The binder covers a mostly helical surface of its target, an ABM domain-containing protein from Bacillales, and reaches onto the neighboring strands. The surface is largely polar and charged, with some aromatic and aliphatic side chains among the rest. The design is an 83-residue minibinder that meets it through its first two helices.

Target sequence: MFVKVYQYHIQKNKVDEYLAIQEKASEIYGRHLDFHTMYLNSKDDATKWIEISRYKDENEYQKSMDMINQQEEIQELFKAFQSLLVTDKSEISEEDFIEKKEKYTF

Starting binder sequence: GLSEEDKEYAQTLINFGLKSFDRAKKTKSPEEAIQEAEAFLAFLKFVFKQRFGKDGKEQIEKAEKALNDAVKEYKKEVGLPNQ

The two are predicted to dock like this:
């Protein structure tokens, strides 16, 4: 599994808008990709979020994202998302991982 | 470096930003149109970093030049300061 981890800071009063944007983005991505995403809010910092997305194939991911990023709909969603970031913490951190093992007890 | 296909992809996205700005100049206030161009530049920088990593620096600089130069020219046209 190819895994992308994003970290960013969302204004505390904008959580509903943020989740609505993510729902719309997931609909667009779901036209092109199979994926699993978790949206995590920090218990210690209410503005801090971690987004973890898992994809079956990195090459298919990249080809699909190249097409998706040309769509005006996703470009508008990104601009809306960016307006929800905390002003002095507006950077988006990104790191790529390869999932080696997964284990469930529930 | 980037392949020619990668450079064409990047240029396509930069051109979308210029077209979006041209549309905003016709439909929005000058301040709002400039904000549109700046927001699109942020999108381009995010996408190029995600897609190309360190190899995307040249394309980010091209995007910055294209959109910042267009905004600078527009400010002159409508009588806004460049700062």

All structures and effects here come from computation, and none has been measured in an assay. Each mutant carries one binder substitution and is compared with the template, the best design up to that point.

## Mutant 1: Gln50Leu

The Gln50Leu mutant, set against the template, is predicted to be a much weaker binder. Gln50, in binder helix 2, lies against target Lys4 and Glu94 and hydrogen bonds to target Tyr6 and Tyr61. Leucine cannot form such bonds, which may explain the loss, but the mutant has no reliable modelled placement from which to read contacts.

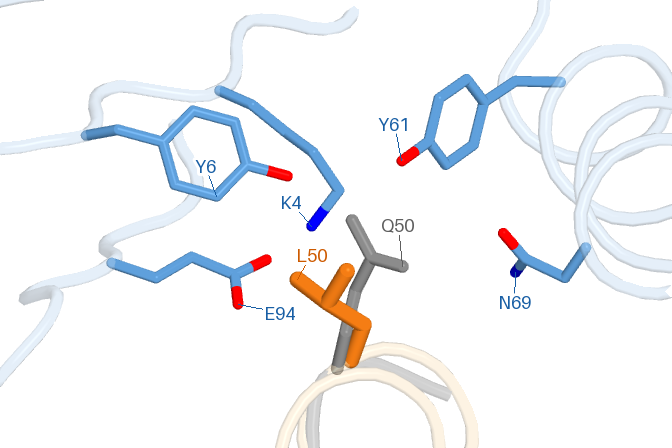
Gln50Leu laid onto the template's pose near target Lys4, Tyr6, Tyr61 and Glu94, with the old side chain gray, the new one orange and target residues blue. Dashes in these pictures mark polar contacts in a single prediction; the description keeps to bonds found in a majority of the models.

## Mutant 2: Ala42Ser

With Ala42Ser in place, the target is predicted to be engaged about as well as by the template. Alanine and serine alike only graze target Phe78 and Gln82 from helix 2, so the added hydroxyl appears to have little to act on. The template keeps alanine.

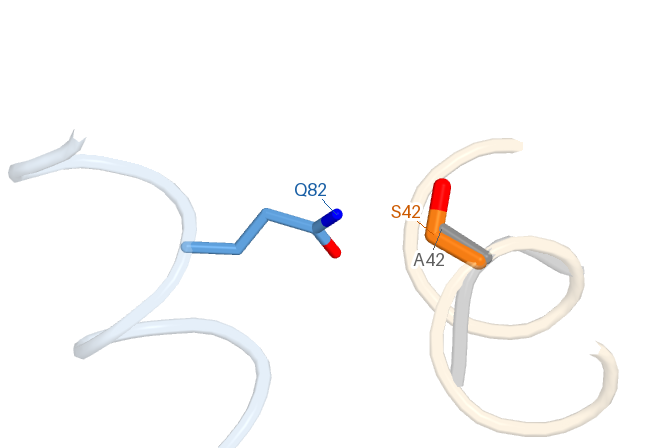
Ala42Ser beside target Gln82.

## Mutant 3: Gln50Arg

For the Gln50Arg mutant, the modelled interface binds worse. Arginine can donate hydrogen bonds, but it is longer than glutamine and positively charged, and may fit poorly between the target's tyrosines and Lys4. Its position on the target is too uncertain to confirm this. Gln50 stays.

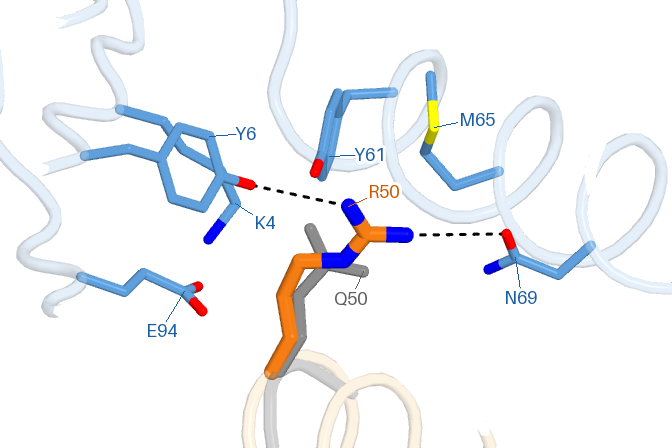
Gln50Arg near target Lys4, Tyr6, Tyr61 and Glu94.

## Mutant 4: Ala39Tyr

With Ala39Tyr, predicted binding gets better. Ala39, in helix 2, contacts only target Lys79, whereas tyrosine also reaches target Gln82 and Ser83. Nearby binder residues gain contacts too: Ser20 hydrogen bonds to target Lys79, Phe40 rests against that lysine, and Ala42 settles against target Gln82. A larger side chain probably fills spare room and helps this region sit closer. The mutant becomes the template.

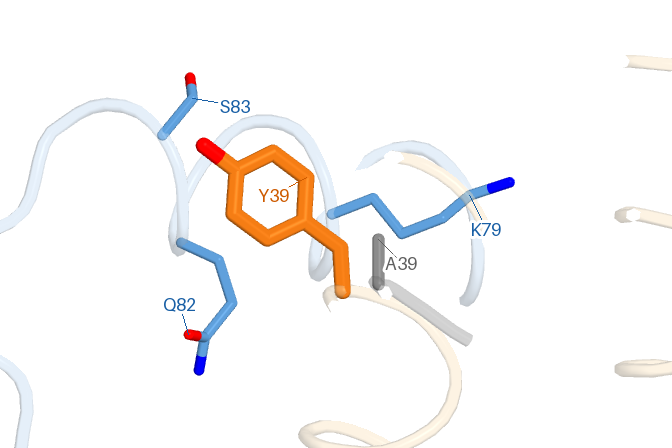
Ala39Tyr with target Lys79, Gln82 and Ser83.

## Mutant 5: Asn15Asp

Asn15Asp, in helix 1 of the binder, leaves predicted binding as it is. Neither residue makes lasting contact with the target, so the new negative charge seems to go unnoticed. It is not carried forward.

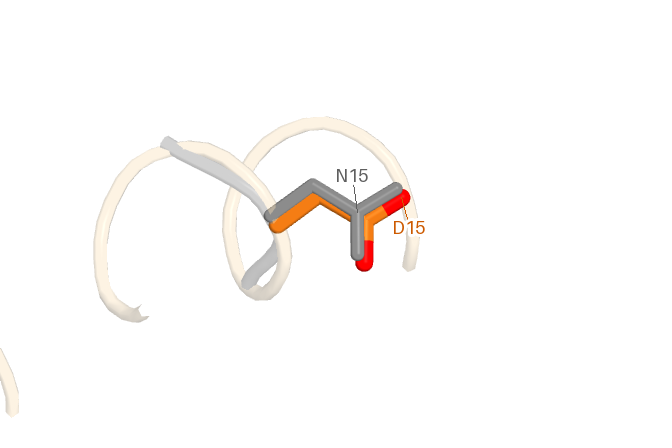
Asn15Asp, with no target residue close enough to draw.

## Mutant 6: Phe40Tyr

Phe40Tyr is predicted to be unfavorable for binding. Phe40, in helix 2, lies against target Gln75 and Lys79. Tyrosine keeps those contacts and adds a hydrogen bond to Gln75, so the contacts alone do not explain the decline. The hydroxyl may cost more to accommodate and strip of water than its bond returns. Phe40 is retained.

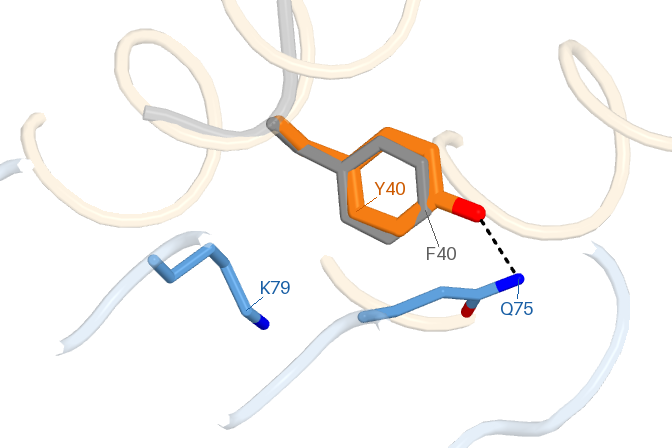
Phe40Tyr with target Gln75 and Lys79.

## Mutant 7: Phe43Ile

The Phe43Ile mutant is expected to be a far weaker binder than the template. From helix 2, the Phe43 ring spans target Asn69, Gln75 and Phe78. The mutant cannot be placed on the target with confidence. Isoleucine is hydrophobic too, but being shorter and branched near the backbone, it probably cannot cover the same surface.

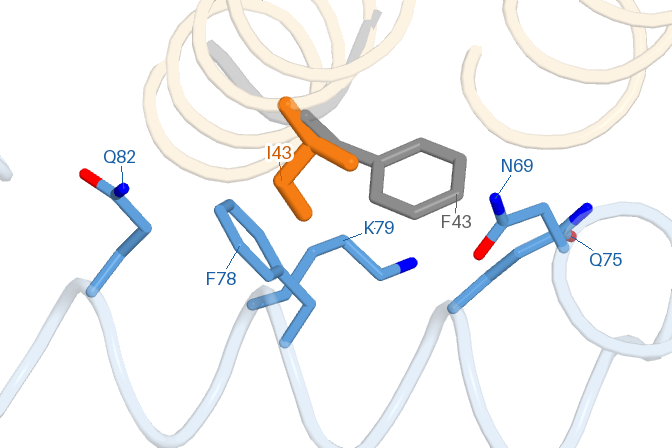
Phe43Ile laid onto the template's pose near target Asn69, Gln75 and Phe78.

## Mutant 8: Gln50Arg with Tyr39 present

With Gln50Arg on the Tyr39 template, the target is predicted to be engaged much worse. Here arginine contacts target Glu94 and forms a salt bridge with it, but gives up glutamine's contact with target Lys4 and its hydrogen bonds to target Tyr6 and Tyr61. The charge pair appears to be a poor exchange for the fit of the neutral amide, and Gln50 stays.

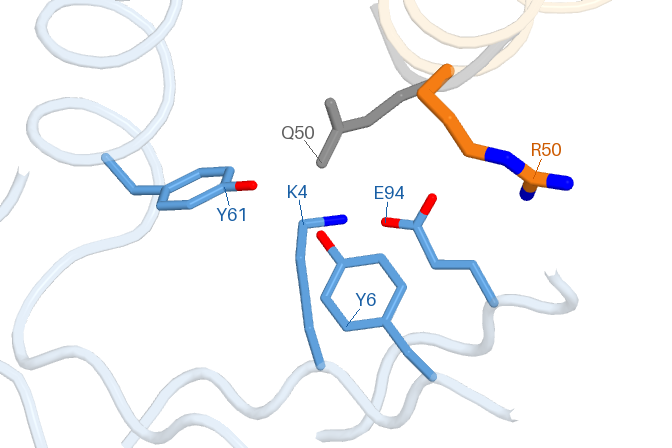
Gln50Arg with target Lys4, Tyr6, Tyr61 and Glu94.

## Mutant 9: Phe16Gln

For the Phe16Gln mutant, the modelled interface binds far better. Phe16, in helix 1, simply rests on target Gln70. Glutamine preserves that contact while hydrogen bonding to the Gln70 backbone and to target Gln75. This polar patch likely prefers an amide that can satisfy its donors and acceptors to a ring that only covers them. The new template carries Gln16 and Tyr39.

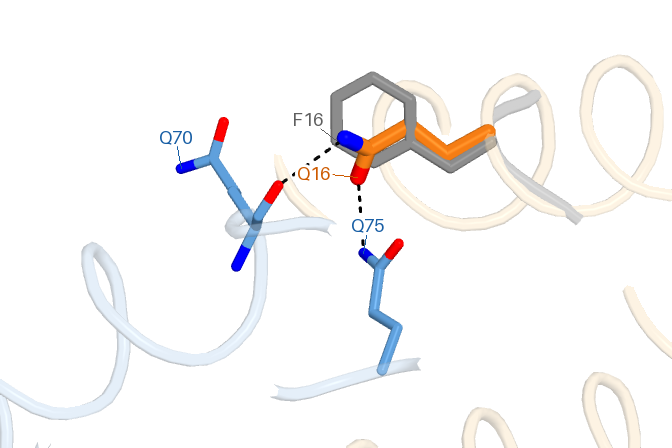
Phe16Gln with target Gln70 and Gln75.

## Mutant 10: Asn15Asp with Gln16 present

When it comes to Asn15Asp on this template, predicted binding stays where it was. Although it adjoins Gln16 in the binder, position 15 still has no persistent target contact with either side chain. Asn15 is kept.

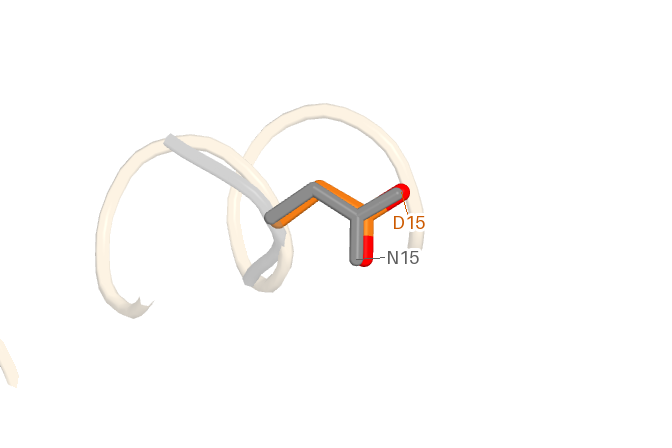
Asn15Asp, with no target residue within drawing range.

## Mutant 11: Glu38Lys

Glu38Lys, a charge reversal in helix 2, leaves computed binding essentially unchanged. Neither side chain holds a contact with the target, which probably explains why the sign of the charge matters so little. The template keeps Glu38.

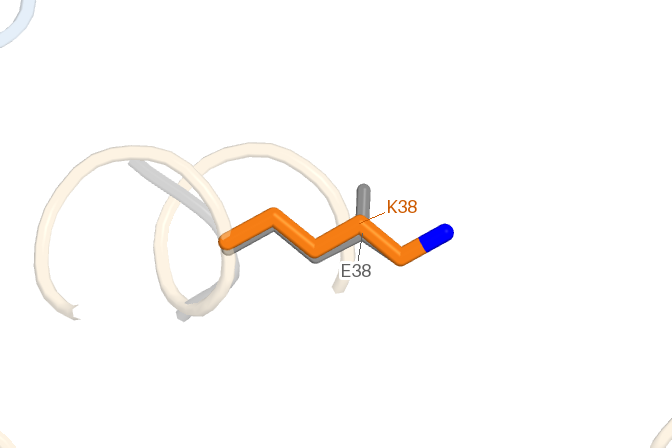
Glu38Lys, with no target residue near enough to show.

## Mutant 12: Gln50Trp

Gln50Trp is unfavorable for predicted binding. Tryptophan lies against target Tyr61, Gln62 and Met65, losing glutamine's contacts with target Lys4 and Glu94 and its hydrogen bonds to the tyrosines. Together with leucine and arginine, this suggests a site that needs glutamine's combination of size and neutral polarity. Gln50 is retained.

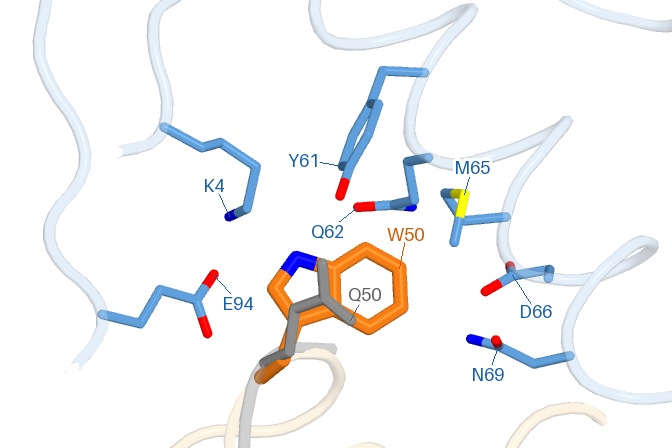
Gln50Trp among target Lys4, Tyr61, Gln62, Met65 and Glu94.

## Mutant 13: Asp22Glu

The Asp22Glu mutant, set against the template, is predicted to be an equivalent binder. Neither acid at this helix 1 position stays in touch with the target. Elsewhere, the hydrogen bond from binder Gln50 to target Tyr6 drops out, which hints that this bond alone does not account for the value of Gln50. The substitution is not adopted.

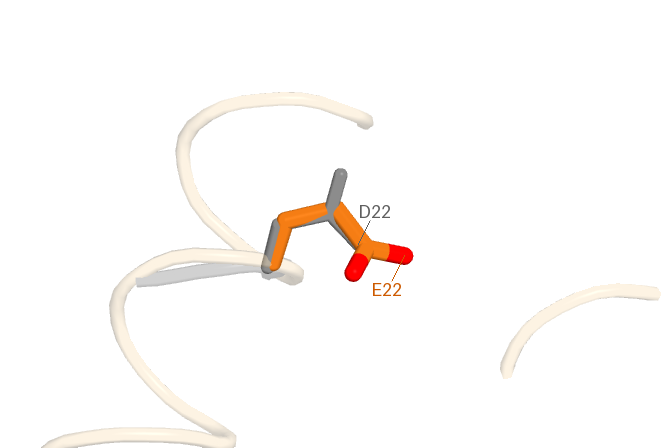
Asp22Glu, with no target residue close enough to draw.

## Mutant 14: Phe40Tyr with Gln16 present

With Phe40Tyr in place, the target is predicted to be engaged worse than by the template. Tyrosine again contacts and hydrogen bonds to target Gln75, but this time loses phenylalanine's contact with target Lys79. Since the earlier Tyr40 mutant keeps that contact and also declines, a poorly tolerated hydroxyl is the likelier common cause. Phe40 stays.

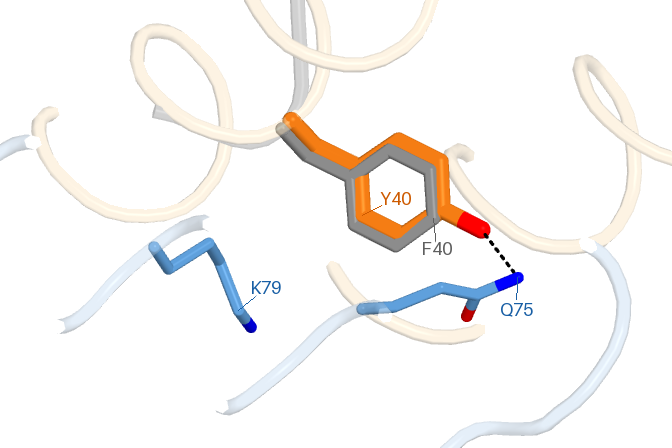
Phe40Tyr beside target Gln75 and Lys79.

## Mutant 15: Tyr39Gln

For the Tyr39Gln mutant, the modelled interface binds no differently. Glutamine keeps the contact with target Lys79 but not those with target Gln82 and Ser83. The ring and its longer reach thus seem dispensable, at least with Gln16 present, and the earlier gain may reflect having more side chain than alanine against the lysine. Tyr39 remains in the template.

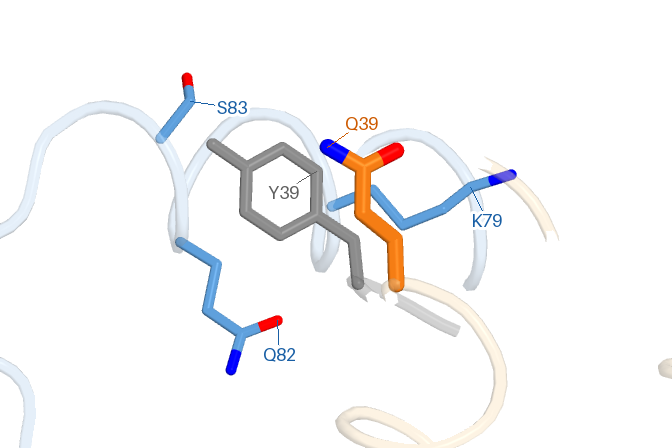
Tyr39Gln with target Lys79, Gln82 and Ser83.

## Mutant 16: Leu13Gln

With Leu13Gln, predicted binding gets much worse. Leu13, in helix 1, rests on target Gln70. Glutamine keeps that contact and adds hydrogen bonds to the backbone of target Asn69 and to target Gln75, so the contacts do not account for the loss. Leucine may support the binder's own helix packing, or the new amide may compete with binder Gln16 for Gln75. Leu13 is kept.

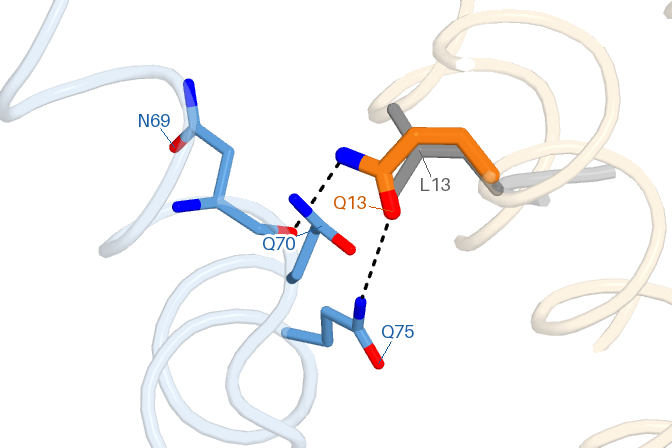
Leu13Gln with target Asn69, Gln70 and Gln75.

## Mutant 17: Phe43Leu

Phe43Leu, in helix 2 of the binder, weakens predicted binding. Leucine still contacts target Gln75 and Phe78 but no longer reaches target Asn69, and a new hydrogen bond from binder Gln50 to target Glu94 does not make up the difference. As with isoleucine, the smaller aliphatic side chain seems unable to replace the broad ring. Phe43 stays.

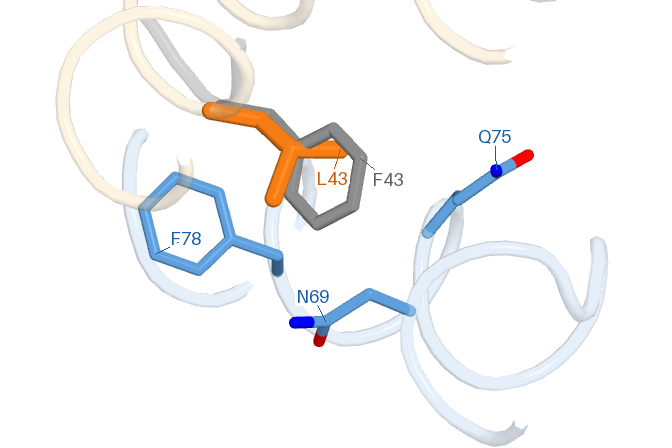
Phe43Leu with target Asn69, Gln75 and Phe78.

## Mutant 18: Gly56Ala

Gly56Ala is neutral for predicted binding. The position lies in helix 3 and has no sustained target contact as either residue. Alanine generally stabilizes helices relative to glycine, but no benefit shows at the interface, and the template is unchanged.

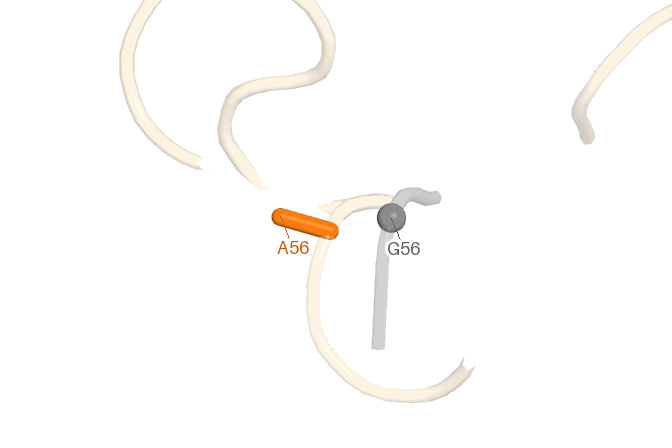
Gly56Ala, with no target residue near enough to show.

## The final design and what the target wants

The best design is the Phe16Gln mutant, which also carries Ala39Tyr. It is predicted to bind far better than the starting design, and its interface is modelled with confidence.

Final binder sequence: GLSEEDKEYAQTLINQGLKSFDRAKKTKSPEEAIQEAEYFLAFLKFVFKQRFGKDGKEQIEKAEKALNDAVKEYKKEVGLPNQ

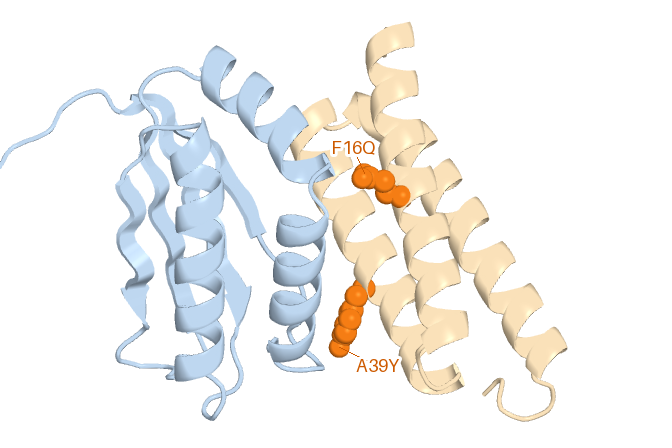
The whole final complex, with the target pale blue, the binder pale orange and the side chains that differ from the start as orange spheres.

On binder helix 1, the predictions favor glutamine at position 16, bonding to the target's Gln70 backbone and Gln75, with hydrophobic leucine kept at 13. On helix 2, they favor phenylalanine at 40, against target Gln75 and Lys79, and at 43, across target Asn69, Gln75 and Phe78. Position 50 does best as glutamine, next to target Tyr6 and Tyr61. Position 39, over target Lys79, appears to want more bulk than alanine, with tyrosine and glutamine performing alike.

Other contacts go untested, including binder Phe46 against target Tyr6, Phe78 and Ile92, and the salt bridges from binder Arg23, Glu36 and Arg51 to target Glu72, Lys79 and Asp66, respectively. The substitutions tried at binder positions 15, 22, 38, 42 and 56 make little predicted difference.

The predictions argue against leucine or isoleucine at binder position 43, and against leucine, arginine or tryptophan at 50. They also caution against adding polar bonds for their own sake: Gln13, Tyr40 and Arg50 can each form a new one, yet each lowers predicted binding.